Q: What surface of the target does this nanobody cover? The target is a lipoyl-binding domain-containing protein from Betaproteobacteria.

Target sequence: MTEIILDDAVWADVDEGTEALLQEWQVKEGDSVAAGQVLAVAELVKTSHEIFAPSAGRIAKLNVAEQDTFGRGAVLALLEA

Starting nanobody: DVQLVESGGGLVQAGGSLRLSCAASGFTISDYVMYWGRQAPGKGREWVSGIEPESDTTAYASSVKGRFTISRDNAKNTLYLQMNNLKPEDTALYYCARVEVEGYHVDRYWGQGTQVTVSS

Backbone model:
Amino acid sequence: MTEIILDDAVWADVDEGTEALLQEWQVKEGDSVAAGQVLAVAELVKTSHEIFAPSAGRIAKLNVAEQDTFGRGAVLALLEA
Amino acid sequence: DVQLVESGGGLVQAGGSLRLSCAASGFTISDYVMYWGRQAPGKGREWVSGIEPESDTTAYASSVKGRFTISRDNAKNTLYLQMNNLKPEDTALYYCARVEVEGYHVDRYWGQGTQVTVSS
Repeated sequence: MTEIILDDAVWADVDEGTEALLQEWQVKEGDSVAAGQVLAVAELVKTSHEIFAPSAGRIAKLNVAEQDTFGRGAVLALLEA
Repeated sequence: DVQLVESGGGLVQAGGSLRLSCAASGFTISDYVMYWGRQAPGKGREWVSGIEPESDTTAYASSVKGRFTISRDNAKNTLYLQMNNLKPEDTALYYCARVEVEGYHVDRYWGQGTQVTVSS
């Protein structure tokens, strides 16, 4: 299982404890996805960020609902090869 | 210099077909993940289809699977999207992208897009 996160580099200049808002999922559980495919969009500090699949696979689980917040390092979804 | 130029868009009736082309220069398309995306008026960008380097493994958004086919011609350095059984909801600006994936980081270079309008 590969963990899907908002890229850690995005948080580099962000104050500790700040959360992002998951605005939209573009996939659902069971979907097959390609490397580099946009899976979701999140907002962090008034900036939208696309969340990408790091490799091809199948979406096994979505952990964070649309309009919920999450912190740095949160596992947003699980991807199985 | 890297350039992607999309073409083949236009006005088509529902149920019709179009073939989009994306001519690439400044790089070799077979070395990269390439994809098509689209953006309808007033909506965010939607991933449509992708093709992997070398293996030619393809993937499709569920909304287009079975209707659209991505391919490339490495000799012409050109990416294609064959769109069949078009629906009004397919109306959008279609763009191709060169994609580089390194962990969770993705670099993308986009073309300017070609407009597809599907009338009922």

A: It covers a patch of strands and loops. With each chain numbered sequentially, not by an antibody scheme, the target offers nonpolar Ile5, Ala35, Phe52 and Pro54, along with Gln37 and the acidic Glu3, Asp7 and Glu50. The nanobody meets them mainly through CDR3, helped by its framework. All structures and binding effects here are computed, not measured.

Q: The first mutant changes the binder's Gly103 to Phe, in CDR3, where the glycine only grazes target Pro54. What happens?

A: The change is predicted to weaken binding greatly, so the starting design remains the current lead. No reliable binding pose emerges. The loop may need glycine's flexibility or lack room for a ring.

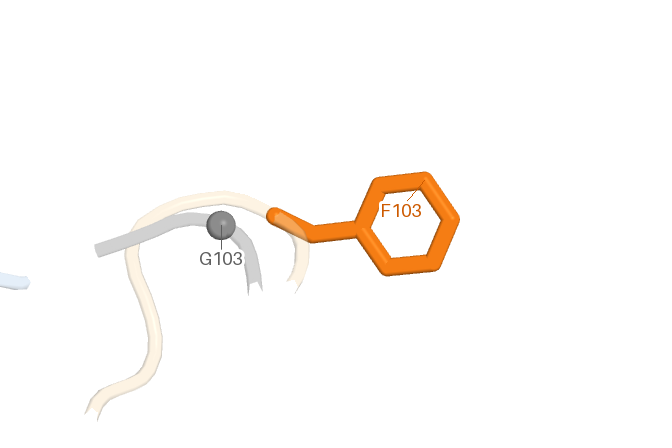
Gly103 to Phe, with the old side chain gray and the new one orange; target residues are blue in close-ups, but none is near enough here. Only one of the repeated predictions is pictured each time, with dashes for its possible hydrogen bonds; the text counts only contacts that most of the models share.

Q: Its CDR3 neighbor Tyr104 hydrogen-bonds to the backbone of target Glu3 and lies against Glu3, Ile5, Asp7 and Pro54. What about Tyr104 to Arg?

A: That is expected to reduce affinity sharply. The nanobody cannot be placed with confidence, perhaps because a flexible, charged chain replaces a flat ring poorly.

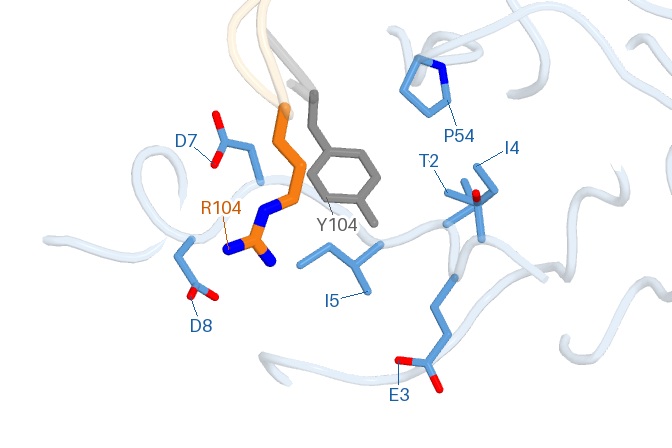
Tyr104 to Arg, with target Glu3, Ile5, Asp7 and Pro54.

Q: In CDR1, Tyr35 makes only faint contact with target Gly36. How does Tyr35 to His fare?

A: It is predicted to improve binding greatly, and this mutant becomes the current lead. His35 hydrogen-bonds to the backbone of target Ala35 and rests on Gly36. Elsewhere, binder Trp47 gains contact with target Ala34 and binder Val106 with target Gly36, while binder Arg45 loses its salt bridge to target Glu50. The smaller ring probably lets this target loop settle closer and puts a nitrogen within reach of its backbone.

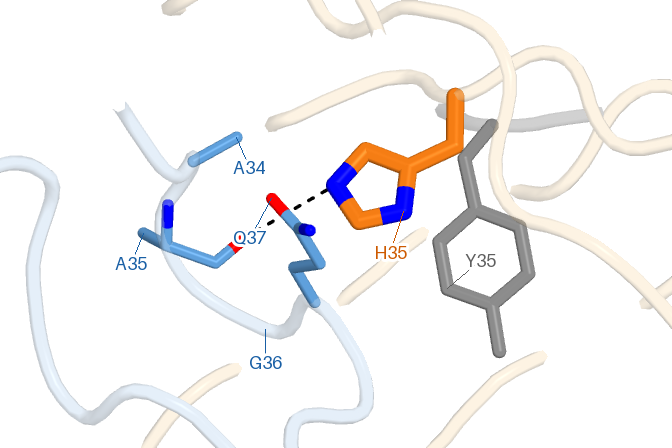
Tyr35 to His, with target Ala34, Ala35, Gly36 and Gln37.

Q: With His35 in place, binder Gly103 still just brushes target Pro54. What does Gly103 to Phe do now?

A: Again it is predicted to be strongly deleterious, with no dependable pose. His35 apparently does nothing to accommodate a ring here.

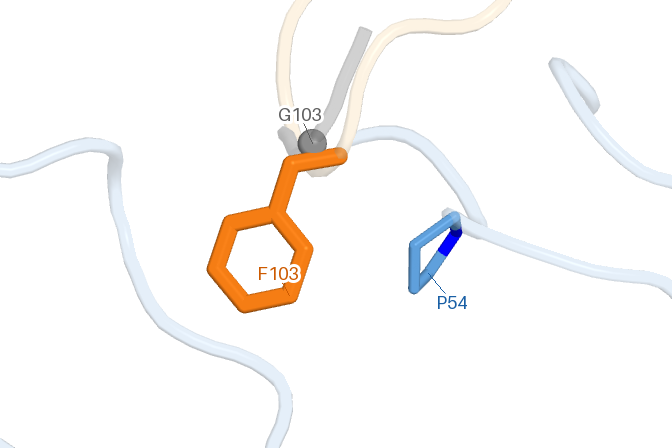
Gly103 to Phe, beside target Pro54.

Q: And Gly103 to Trp, at that same glancing contact?

A: A large loss of affinity is expected, and the bound arrangement is uncertain. As with phenylalanine, either bulk or lost backbone freedom could be responsible.

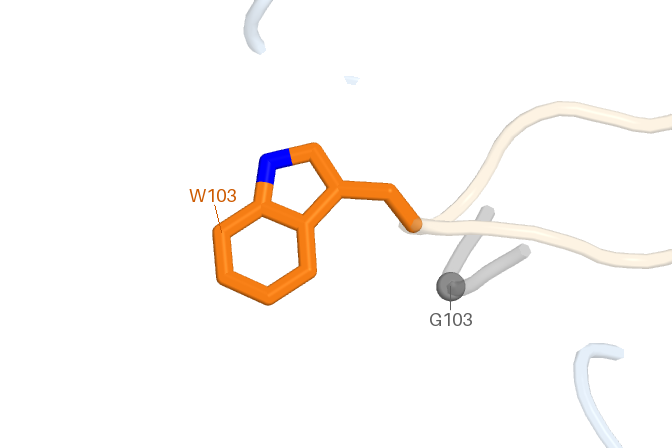
Gly103 to Trp, laid onto the current lead's pose, with no target residue near enough to draw.

Q: What if binder Tyr104, which reaches from target Glu3 to Pro54, becomes Thr?

A: Tyr104 to Thr is predicted to impair binding severely. Threonine touches and hydrogen-bonds to target Asp7 but gives up Glu3, Ile5 and Pro54. It seems too short to span the patch.

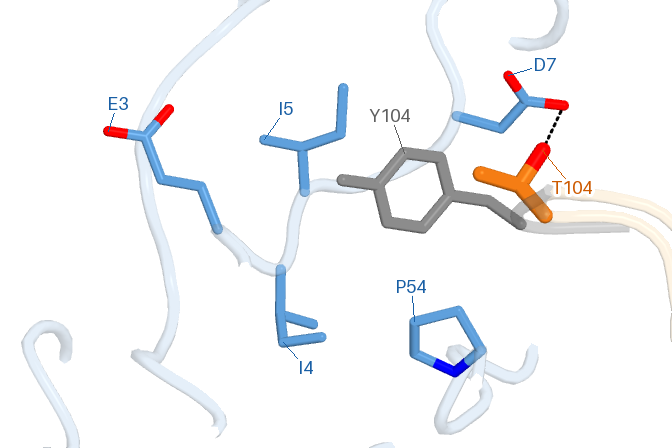
Tyr104 to Thr, with target Glu3, Ile5, Asp7 and Pro54.

Q: Val101 in CDR3 sits against target Ala35 and Pro54. What comes of Val101 to Tyr?

A: It is predicted to destabilize the complex greatly. No convincing pose is found, which suggests that the space beside those target residues cannot take a large ring.

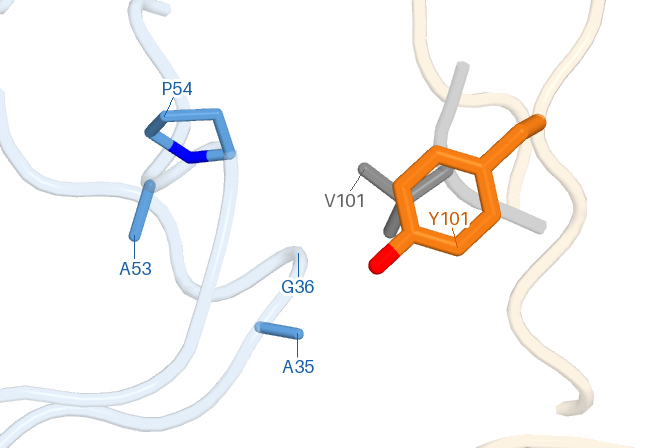
Val101 to Tyr, laid onto the current lead's pose, with target Ala35, Gly36, Ala53 and Pro54.

Q: How about Tyr104 to Phe, where the binder's tyrosine bonds to the target's Glu3 backbone?

A: Weaker binding is predicted, though the loss is smaller than with threonine. The ring lies against target Ile4, Ile5, Asp7 and Pro54, but the hydrogen bond is gone. That points to a role for the hydroxyl as well as the ring.

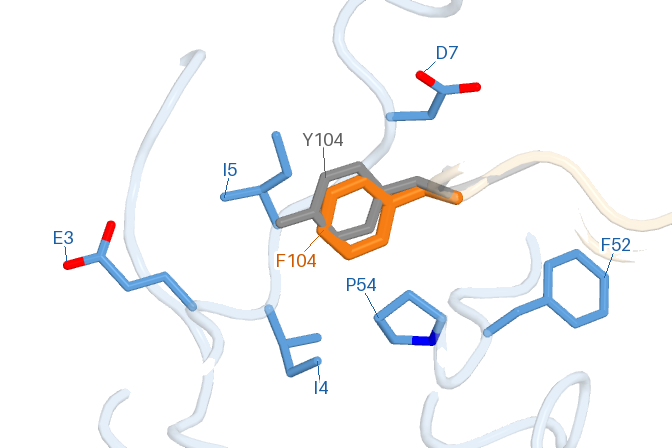
Tyr104 to Phe, with target Glu3, Ile4, Ile5, Asp7 and Pro54.

Q: Back at the binder's contact with target Ala35 and Pro54, what does Val101 to Ala do?

A: It is expected to reduce affinity greatly. Alanine loses target Ala35 and scarcely reaches Pro54. Taken with the tyrosine mutant, this implies a site suited to a medium-sized nonpolar side chain.

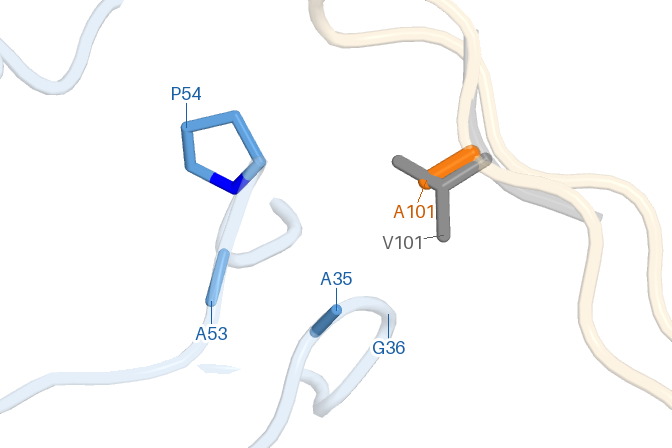
Val101 to Ala, with target Ala35, Gly36, Ala53 and Pro54.

Q: Arg108 in CDR3 forms a salt bridge with target Glu50 and leans on target Phe52. What is the effect of Arg108 to Leu?

A: The change is predicted to be deleterious. Leucine cannot form the salt bridge and hardly meets Phe52, so it probably offers little in return for what is lost.

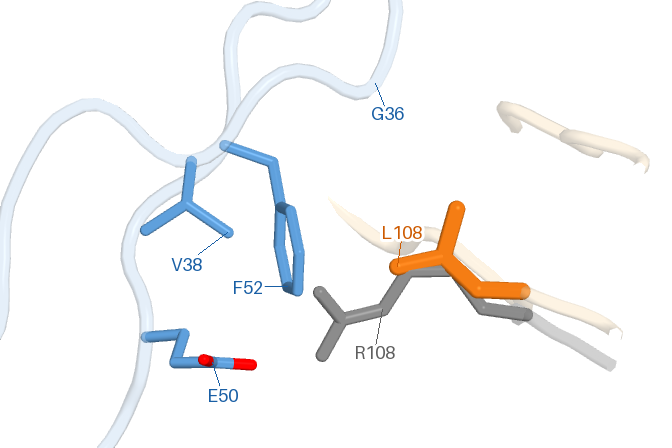
Arg108 to Leu, with target Gly36, Val38, Glu50 and Phe52.

Q: And Arg108 to Phe, starting from the same contacts with target Glu50 and Phe52?

A: This is predicted to strengthen binding, so the current lead now carries His35 and Phe108. The new ring packs against target Phe52, and this aromatic pairing may make up for the missing salt bridge. Contacts gained elsewhere may contribute too: binder Glu52 hydrogen-bonds to the target's Ala35 backbone and touches its Ala56, while binder Ala59 meets target Val33.

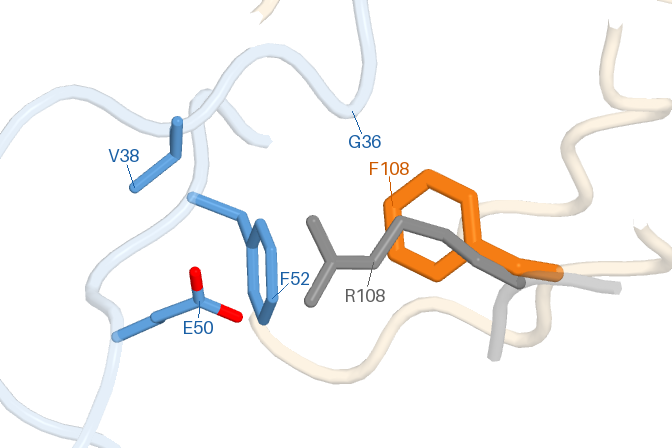
Arg108 to Phe, with target Gly36, Val38, Glu50 and Phe52.

Q: That binder glutamate, touching target Ala35 and Ala56, is in CDR2. How does Glu52 to Ile turn out?

A: It is predicted to destabilize the complex substantially. Isoleucine keeps no consistent contact with the target, and its hydrocarbon side chain cannot replace the hydrogen bond, which likely accounts for the loss.

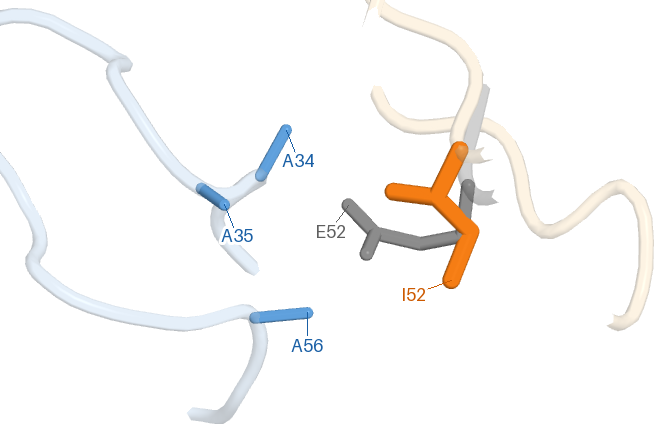
Glu52 to Ile, with target Ala34, Ala35 and Ala56.

Q: What about Glu52 to Val, facing the same target alanines?

A: Much weaker binding is predicted here too. Valine also fails to stay in touch with the target, so the position seems to need reach, polarity or both.

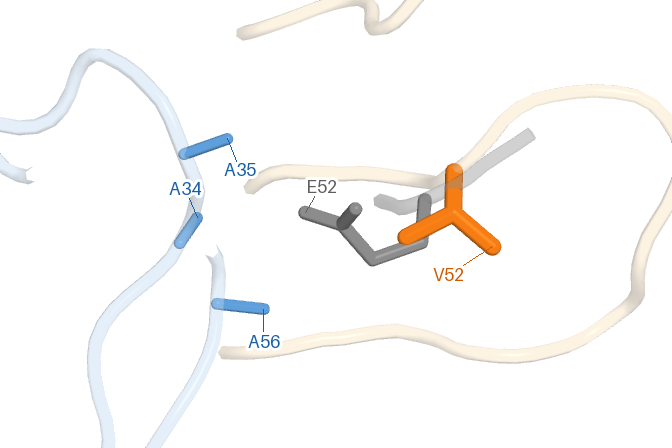
Glu52 to Val, with target Ala34, Ala35 and Ala56.

Q: Binder Phe108 rests on target Phe52. What follows from Phe108 to Lys?

A: It is predicted to impair binding. Lysine hydrogen-bonds to the backbone of target Gly36 but no longer packs against Phe52. As with leucine, losing that packing is the likely cost, and a positive charge alone does not appear to repay it.

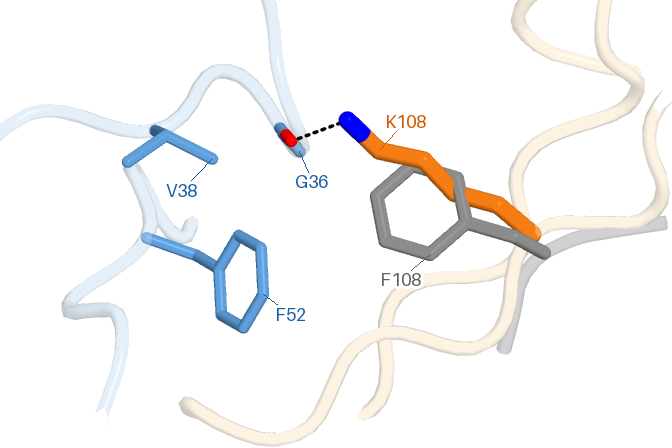
Phe108 to Lys, with target Gly36, Val38 and Phe52.

Q: Binder His35 bonds to the target's Ala35 backbone and touches its Gly36. What does His35 to Tyr do alongside Phe108?

A: The reversal is expected to reduce affinity steeply, and it leaves no trustworthy pose. This supports the idea that histidine's size and hydrogen bond suit the loop. The contacts do not explain why tyrosine allows a pose in the starting design but not here.

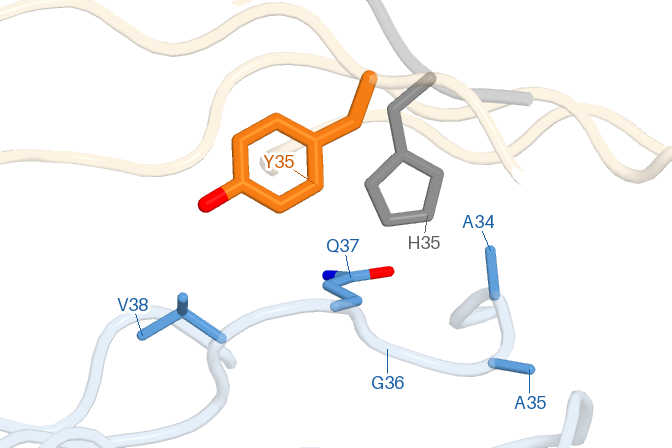
His35 to Tyr, with target Ala34, Ala35, Gly36 and Gln37.

Q: In the current lead, Tyr104 bonds to the target's Glu3 backbone and covers its Ile5, Asp7 and Pro54. How does Tyr104 to His compare?

A: It is predicted to be highly deleterious. Histidine keeps Ile5 and Asp7 but loses both the hydrogen bond and Pro54, presumably because the smaller ring cannot reach as far.

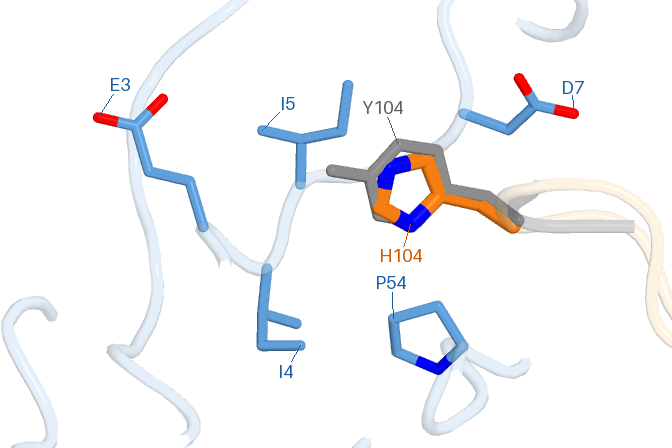
Tyr104 to His, with target Glu3, Ile5, Asp7 and Pro54.

Q: Gly50 in CDR2 lightly brushes target Ala34. What happens with Gly50 to Phe?

A: The change is predicted to weaken binding greatly, and the current lead stands. The nanobody has no well-defined placement, possibly because the ring crowds the target loop around Ala34.

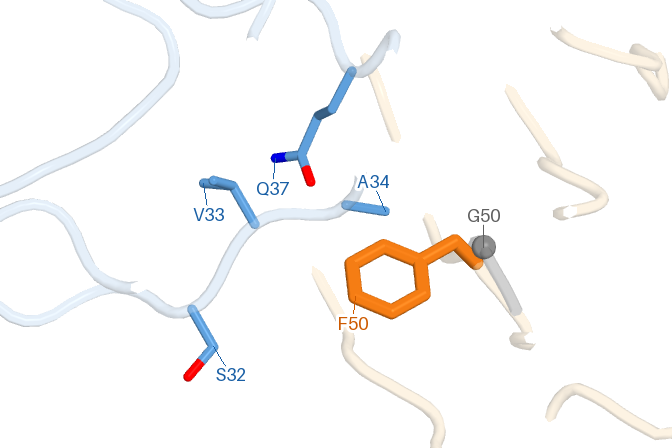
Gly50 to Phe, with target Ser32, Val33, Ala34 and Gln37.

Q: Which design is best overall?

A: The one carrying Tyr35 to His and Arg108 to Phe. It is predicted to bind far more strongly than the starting nanobody, and its interface is modelled with confidence.

Final sequence: DVQLVESGGGLVQAGGSLRLSCAASGFTISDYVMHWGRQAPGKGREWVSGIEPESDTTAYASSVKGRFTISRDNAKNTLYLQMNNLKPEDTALYYCARVEVEGYHVDFYWGQGTQVTVSS

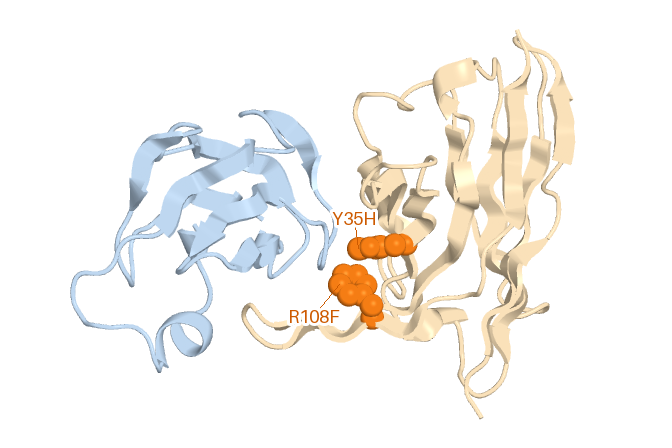
The final complex, with the target pale blue, the binder pale orange, and the changed side chains His35 and Phe108 as orange spheres.

Q: So what does this target want from a binder?

A: The predictions favor a close fit around the target's Ala35 and Gly36, where small residues leave the backbone accessible. Binder His35 and Glu52 supply polar side chains that hydrogen-bond to it. Around them, binder Val33 touches target Ala35, binder Trp47 meets target Gln37, and binder Ala59 rests on target Val33 and Ala34.

In CDR3, they favor a medium-sized nonpolar residue, valine, at 101 against target Ala35 and Pro54. At 104 they favor tyrosine, whose ring covers target Ile5, Asp7 and Pro54 while its hydroxyl appears to reach the Glu3 backbone. Target Phe52 is best served by an aromatic ring at binder position 108, alongside Val106, and salt bridges to target Glu50 seem dispensable.

The predictions disfavor large rings at binder positions 50, 101 and 103, tyrosine at 35, alanine at 101, branched nonpolar residues at 52, leucine or lysine at 108, and every replacement tried for Tyr104.